User: A cysteine sits in a loop amid helices rich in phenylalanine on this target, the RNA polymerase sigma-70 factor from Bacteroidota, possibly just one domain of it. What makes a minibinder suit that surface?

Target: MCFEEIYKVYYKRSFLYVKMNVHDNAVAEDIASEALIKLWEATETDSTLNVKPFLFKILRNSSIDYLRRLKVSQKALKEIHQNLNRELDFRISALESCDPTKIFTVEIEEQFKSTLLKLSAKTRQVIEMSRTEGKTNAEIAKELNISEKGVEYHITRALKELRAVFKDYLPIILFFFDKIS

Starting binder: MELTEEQRRAAAMMAAALMRRLFRPDIDEETLDEFADEGYRVFLSNPDPTAEDFMEAFERVLARR

This is the structural model for those sequences.
């Protein structure tokens, strides 16, 4: 498997997994890129390598190593960041237990909010009325004084953006299935 | 080394919770459990499932309602 094939298949999910845990784009880019290089080198010497568990182990261990170094660096600078120290412990513990459920939930909520902010105020209002308040398109149309077709337009716009989030994050969940077998 | 049943169920529940959070926050816990069950079947029937495979499975649950 050439490096370009490895990059095409694995870079985005590697980056998102690391970013979810380290909360720093530049660090996540570095960790993901280094992990793909290690994976490629390993596949060059062992064509029977089980790629997904190997890659996931590198990403997890590199993320833990970074968070531990950040915690040590914070103490060395004598910063008073009680909330950051608790957050780092939480992320390290979740990674060590191989249970990112809580971190995943926080990340998804942040992505949901960010995605809604990309939408117009009207589209955001419509999708919240439909999906959070459980109102029908007819109820929304009446309440907002727009046509039902207008409501459908807004819902379609919102769902398009949310599908992109689903497609980005599902592969991370699927690492759980592949990681242990 | 094998996946535990608990780990497989947790992963399926995370996929279902993602679908609920993004698309259908109005569904109840029973439907969420059906999402998780259907998502688990996708994993069992396909060794390399796609996002579309899970979305189709979840829509099948909604269609039965």
């Amino acid at each position: 498997m050439c490096f370009e094939e490895i990059y095409k298949v694995y870079y985005k999910r590697s980056f998102l997994y690391v970013k979810m845990n380290v909360h720093d784009n530049a660090v996540a880019e570095d960790i993901a890129s280094e992990a793909l290089i290690k994976l490629w080198e390993a596949t060059e010497t062992d064509s029977t390598l089980n790629v997904k568990p190997f890659l996931f182990k590198i990403l997890r261990n590199s993320s833990i190593d970074y968070l531990r170094r950040l915690k040590v660096s914070q103490k060395a600078l004598k910063e008073i960041h009680q909330n950051l120290n608790r957050e780092l412990d939480f992320r390290i513990s979740a990674l060590e237990s191989c249970d990112p459920t809580k971190i995943f939930t926080v990340e998804i909520e942040e992505q949901f909010k960010s995605t809604l902010l990309k939408l117009s105020a009207k589209t955001r209002q419509v999708i919240e009325m439909s999906r959070t308040e459980g109102k029908t398109n007819a109820e929304i149309a009446k309440e907002l004084n727009i046509s039902e077709k207008g409501v459908e337009y807004h819902i379609t716009r919102a769902l398009k953006e949310l599908r992109a989030v689903f497609k980005d994050y599902l592969p991370i969940i699927l690492f759980f299935f592949d990681k242990i077998s | 080394m094998e996946l535990t049943e608990e780990q497989r169920r947790a992963a399926a529940m995370m996929a279902a919770a993602l679908m609920r959070r993004l698309f259908r926050p109005d569904i109840d816990e029973e439907t969420l459990d059906e999402f998780a069950d259907e998502g688990y079947r996708v994993f069992l029937s396909n060794p390399d499932p796609t996002a579309e495979d899970f979305m189709e499975a979840f829509e099948r649950v909604l269609a039965r309602r």

Model: Comparing each mutant with the baseline, the best design so far, gives clues. All structures and binding outcomes here come from computation, not measurement. The starting binder has no reliably predicted placement on the target.

User: What do p.Asp26Gln, in a binder loop, and p.Phe54Met, in its third helix, do together?

Model: Neither original residue has contacts that can be assigned. The mutant is predicted to bind worse. Its placement is also uncertain, so contacts offer no explanation, and the starting design remains the baseline.

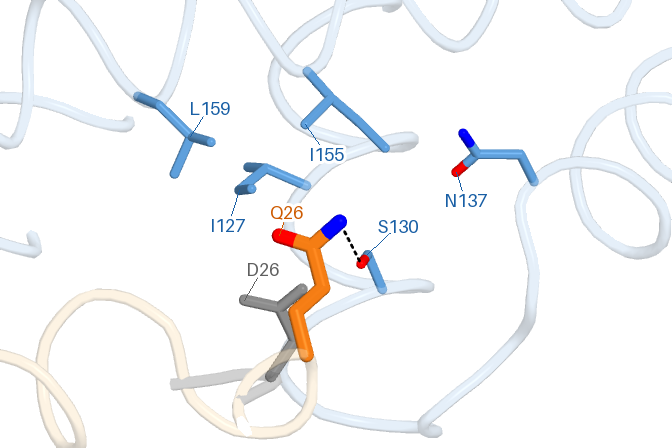
The p.Asp26Gln site near target Ile127, Ile155 and Leu159, with the old binder laid onto the new pose (old side chain gray, new orange, target residues blue). Throughout, dashed lines are the polar contacts of just the one model drawn; a bond that most other predictions lack is treated as absent in the text.

User: And p.Phe43Leu, in the second helix?

Model: Phe43 likewise has no known partners. Predicted affinity increases, and this becomes the baseline. The binder now has a credible pose, with Leu43 grazing target Leu174. So light a contact hardly explains the gain; perhaps the smaller side chain lets the helices settle against the target.

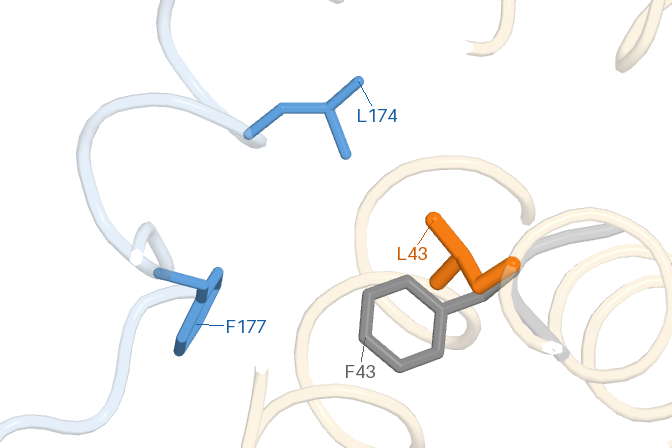
The p.Phe43Leu site with target Leu174 and Phe177.

User: What about p.Arg21Leu, in the first helix?

Model: Arg21 lies against target Ile108 and Phe112 and forms a salt bridge with target Glu109. The mutation is predicted to impair binding severely, and no dependable pose remains. Leucine can offer hydrophobic contact, but probably cannot make up for arginine's reach and charge.

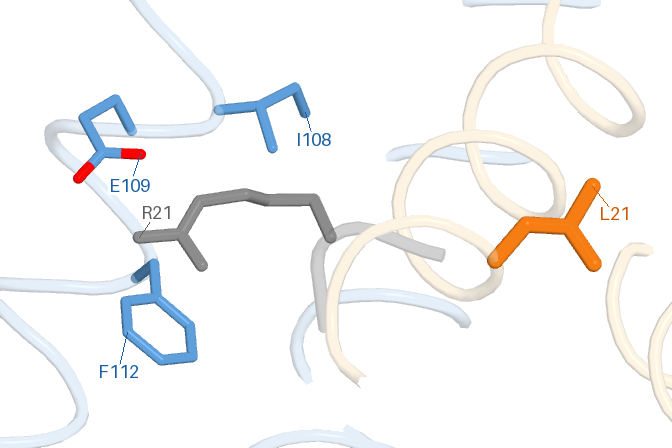
An overlay of p.Arg21Leu on the earlier pose, with target Ile108, Glu109 and Phe112.

User: Suppose the first helix takes both p.Gln7Lys and p.Met14Trp.

Model: Gln7 rests on target Phe177, while Met14 nestles among target Thr101, Phe104 and Ile173. This mutant underperforms in silico and cannot be placed with confidence. A rigid tryptophan may crowd the space that flexible methionine fills, though the new lysine could equally be responsible.

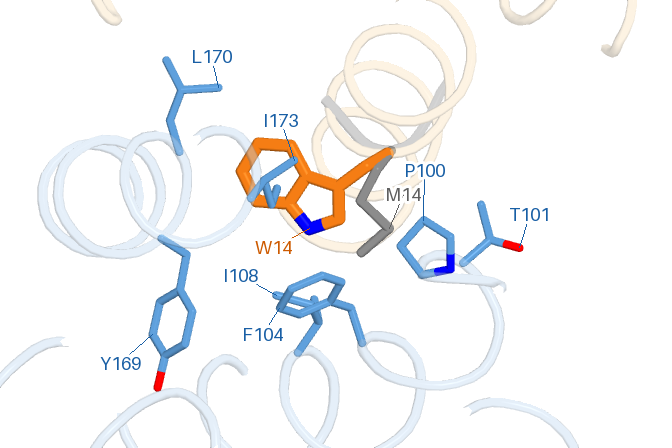
An overlay of p.Met14Trp on the earlier pose, with target residues including Thr101, Phe104 and Ile173.

User: How does p.Glu2Arg with p.Arg21Ala fare?

Model: Glu2, in the opening loop, just brushes target Asp178, and Arg21 makes the packing contacts and salt bridge already described. Predicted affinity decreases sharply, and the pose becomes unreliable. Removing Arg21 is the likelier cause, but this pair cannot separate the two effects.

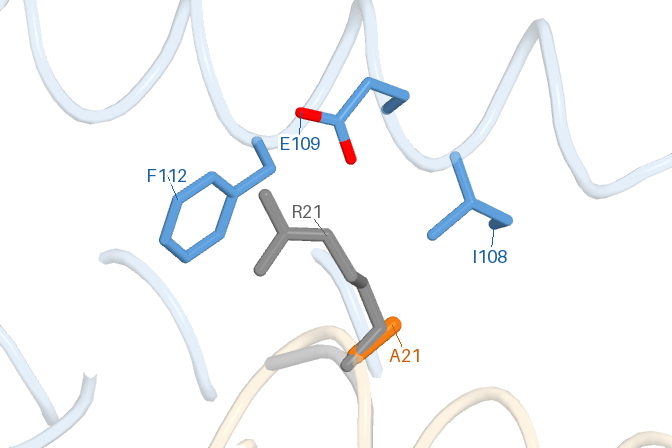
An overlay of p.Arg21Ala on the earlier pose, beside target Ile108, Glu109 and Phe112.

User: What happens with p.Leu22Lys and p.Phe58Ile?

Model: Leu22, in the first helix, fits against target Phe112, Val165 and Phe166. Phe58, in the third, only skims that same Phe166. The mutant is far inferior by the score, with no trustworthy pose. Burying a lysine in this oily patch would plausibly be costly, although the change at 58 may contribute.

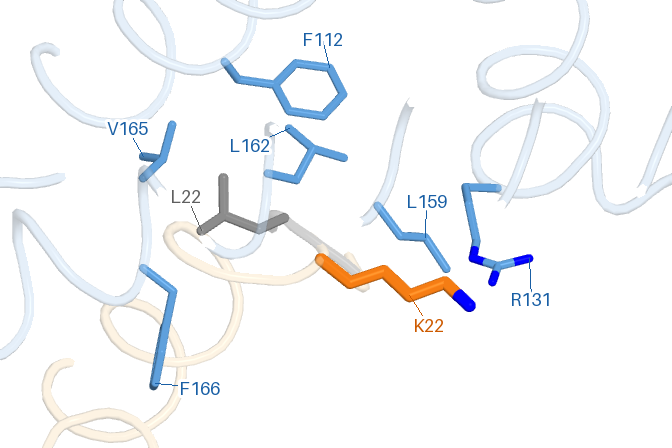
An overlay of p.Leu22Lys on the earlier pose, with target residues including Phe112, Val165 and Phe166.

User: And p.Arg21Val on its own?

Model: It replaces the arginine that spans target Ile108, Phe112 and Glu109. The mutant is predicted to bind much worse and has no settled placement. Valine is a poor helix former, but the likelier common thread is that it, like leucine and alanine, is shorter and uncharged.

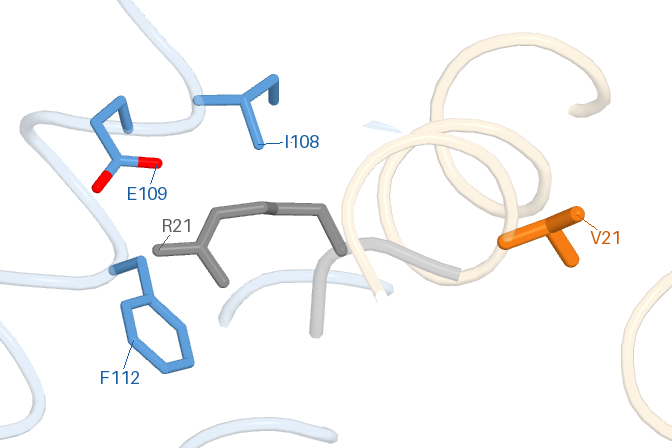
An overlay of p.Arg21Val on the earlier pose, with target Ile108, Glu109 and Phe112.

User: What does p.Ala15Lys do?

Model: Ala15, in the first helix, lightly touches target Phe166, Leu170 and Ile173. Predicted affinity decreases steeply, and the pose is no longer credible. Those light contacts need not mean spare room: a long, charged side chain probably has nowhere to go among such hydrophobic neighbors.

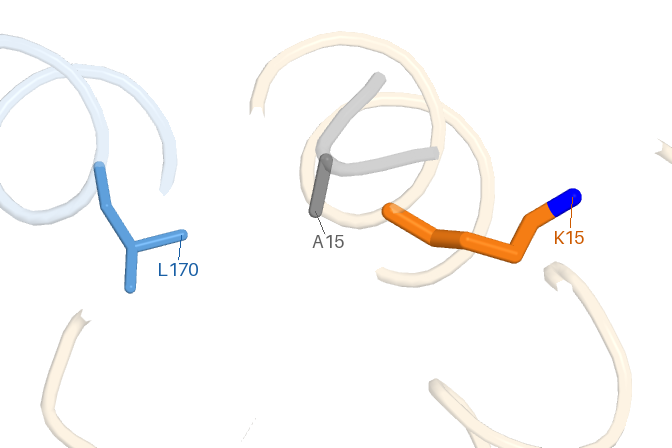
An overlay of p.Ala15Lys on the earlier pose, near target Leu170.

User: How about p.Leu22Phe?

Model: Leu22 occupies the patch formed by target Phe112, Val165 and Phe166. The mutation is predicted to impair binding, and leaves the placement in doubt. Phenylalanine is also hydrophobic, which suggests that shape matters here too.

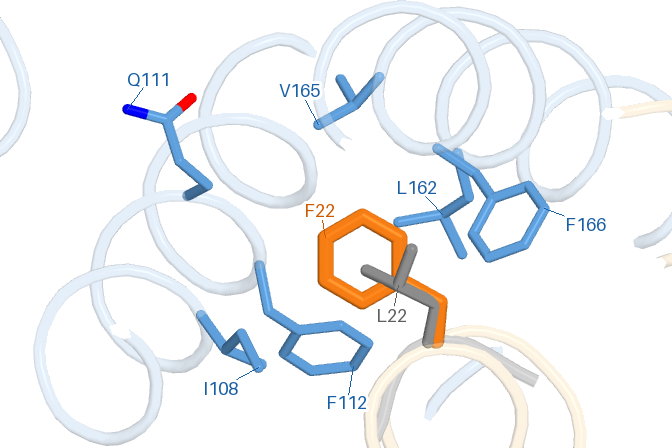
The p.Leu22Phe site with target residues including Phe112, Val165 and Phe166.

User: What if p.Gln7Leu is combined with p.Phe58Leu?

Model: Gln7 leans on target Phe177, and Phe58 sits at the fringe of target Phe166. The pair underperforms badly in silico, yielding no reliable pose. The old contacts do not explain so large a drop. Losing glutamine's polar tip or disturbing the binder's own packing around 58 are both possible causes.

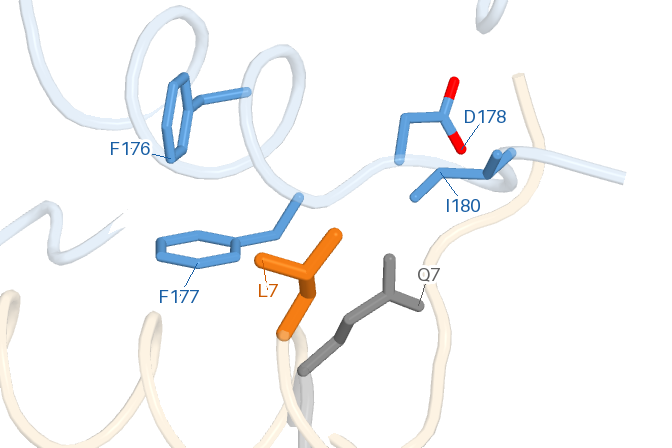
An overlay of p.Gln7Leu on the earlier pose, with target residues including Phe176 and Phe177.

User: What comes of p.Phe23Tyr?

Model: Phe23, at the end of the first helix, is tucked against target Leu159, Leu162, Arg163 and Phe166, and makes a backbone hydrogen bond with target Arg131. This mutant is predicted to bind far worse, and its position becomes uncertain. Tyrosine adds only a hydroxyl, so the pocket presumably lacks either room or a polar partner for it.

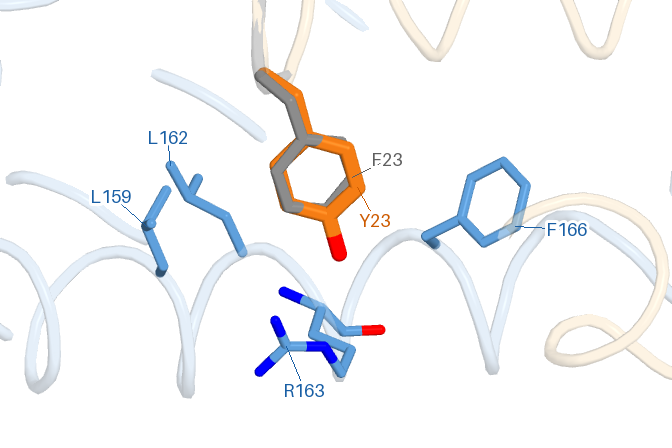
An overlay of p.Phe23Tyr on the earlier pose, with target Leu159, Leu162, Arg163 and Phe166.

User: And p.Leu22Met?

Model: Here again the starting point is leucine against target Phe112, Val165 and Phe166. The mutant is inferior by the score and lacks a dependable pose. Since both an aromatic ring and a flexible chain fall short, the patch seems to prefer leucine's compact, branched shape.

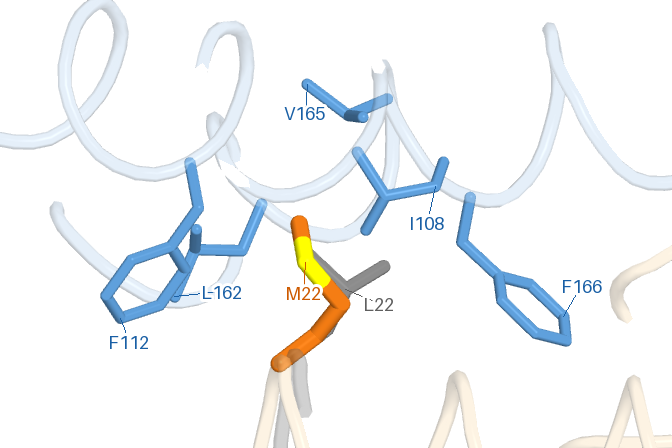
The p.Leu22Met site with target residues including Phe112, Val165 and Phe166.

User: What is the effect of p.Met19Tyr?

Model: Met19, in the first helix, makes only glancing contact with target Phe166. The mutation is predicted to improve binding greatly and joins p.Phe43Leu in the baseline. Tyr19 now packs against Phe166, and its broad ring probably covers that aromatic surface better. Elsewhere, binder Ala51 gains contact with target Leu170, while binder Met55 loses contact with target Arg163.

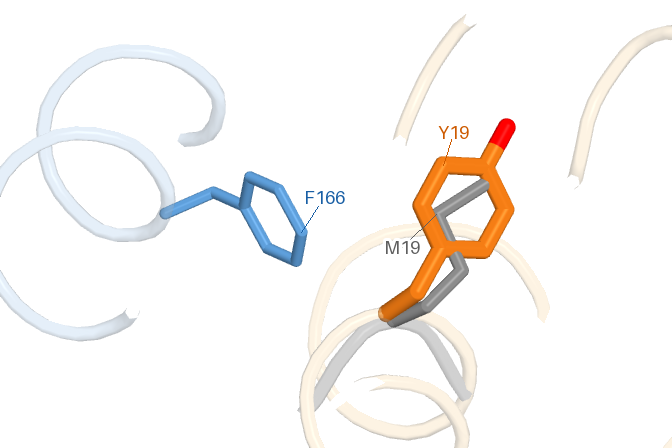
The p.Met19Tyr site with target Phe166.

User: On that baseline, what does p.Arg21Ala do alone?

Model: Arg21 still lies along target Ile108 and Phe112 and pairs with Glu109. Predicted affinity decreases drastically, and no convincing pose survives. Alanine is thus damaging without p.Glu2Arg, even with Tyr19 present. The charge and the long side chain may both matter, since no substitution so far keeps either intact.

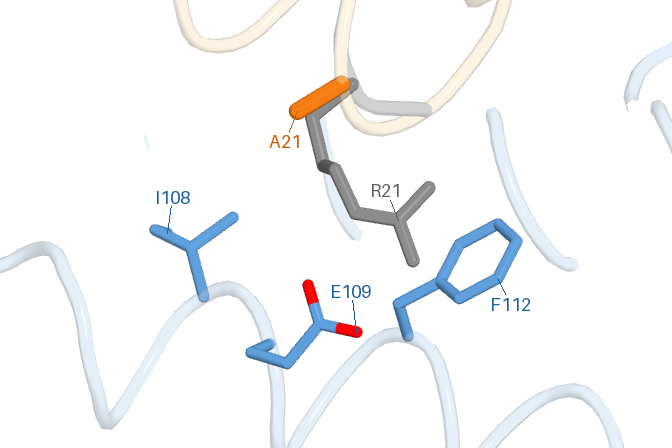
An overlay of p.Arg21Ala on the earlier pose, showing target Ile108, Glu109 and Phe112.

User: How about p.Pro49Val with p.Glu52Asp?

Model: Pro49, in the loop before the third helix, grazes target Leu174. Glu52, within that helix, forms a salt bridge with target Lys167. The mutant underperforms in silico, so the baseline stands. Val49 and Asp52 keep the same partners, so contacts do not explain the loss. Aspartate's weaker helix preference is one possibility, but neither mutation is isolated.

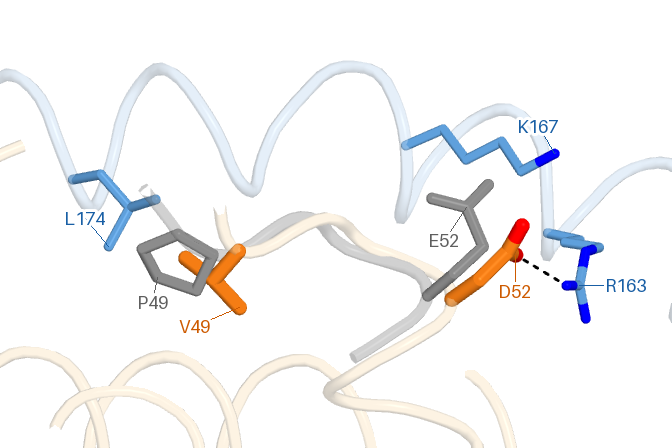
The p.Glu52Asp and p.Pro49Val sites with target Arg163, Lys167 and Leu174.

User: And p.Leu3Phe with p.Pro49Val?

Model: Leu3, in the opening loop, rests on target Phe177, and Pro49 brushes target Leu174. This mutant outperforms the baseline in silico by a wide margin, and both mutations are kept.

The pose shifts. Phe3 settles against target Phe56, Cys98 and Phe176, while Val49 lightly touches target Leu170 and Leu174. Binder Met1 gains target Phe56, binder Arg8 gains target Phe177, and binder Ala11 moves from Phe177 to Phe176. Binder Met14 also leaves Phe177, and binder Ala51 leaves Leu170. The new aromatic cluster around Phe3 is a plausible reason for the gain, but neither mutation appears alone, so the credit belongs to the pair.

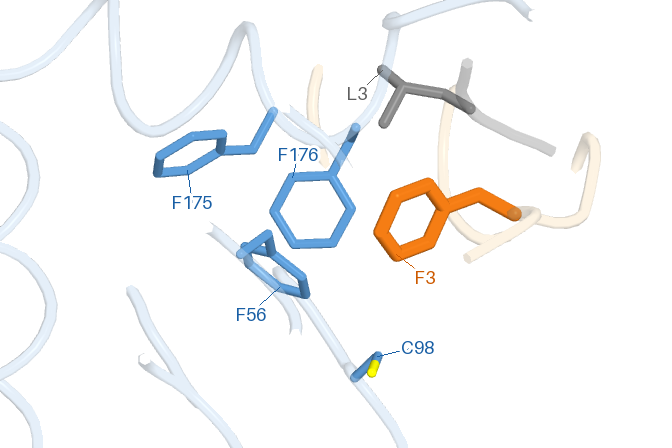
The p.Leu3Phe site with target Phe56, Cys98, Phe175 and Phe176, the old binder laid onto the new pose.

User: Which design is best overall?

Model: That last mutant, carrying p.Leu3Phe, p.Met19Tyr, p.Phe43Leu and p.Pro49Val. It is predicted to bind far better than the starting design, with a confidently modelled interface.

Final binder: MEFTEEQRRAAAMMAAALYRRLFRPDIDEETLDEFADEGYRVLLSNPDVTAEDFMEAFERVLARR

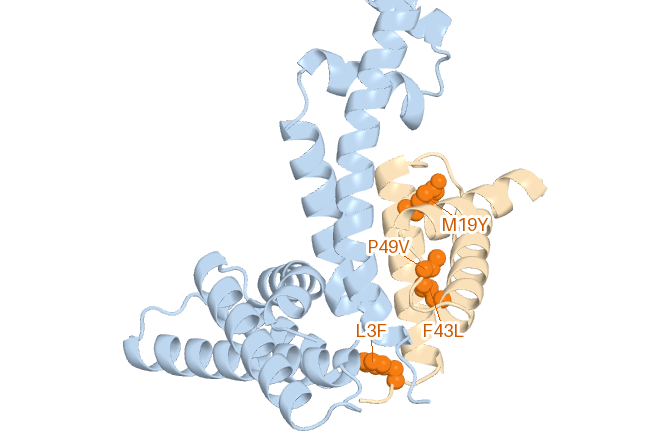
The final complex, with the target pale blue, the binder pale orange and side chains that differ from the start as orange spheres.

User: So what does this target want from a binder?

Model: The predictions favor a helix laid along a largely hydrophobic surface. Target Phe166 is the hub, met by binder Leu18, Tyr19, Leu22 and Phe23, and by Ala51, Phe54 and Met55 from the third helix. The preferred side chains are an aromatic at 19, leucine at 22, phenylalanine at 23 and a small residue at 15. Arginine is favored at 21, where it both packs and pairs with target Glu109.

At the other end, the best model has binder Phe3 beside target Phe56, Cys98 and Phe176, and binder Gln7 hydrogen bonding to the backbone of target Ser97 and Cys98. Binder Met14 covers target Pro100, Thr101 and Phe104, while binder Leu43, preferred over phenylalanine, meets target Leu174 and Phe177.

The predictions argue against shorter, uncharged residues at 21, lysine at 15, a hydroxyl on the ring at 23, and even hydrophobic swaps at 22. Mutations at 7, 14, 52, 54 and 58 lose only in pairs, so those positions call for caution rather than firm rules.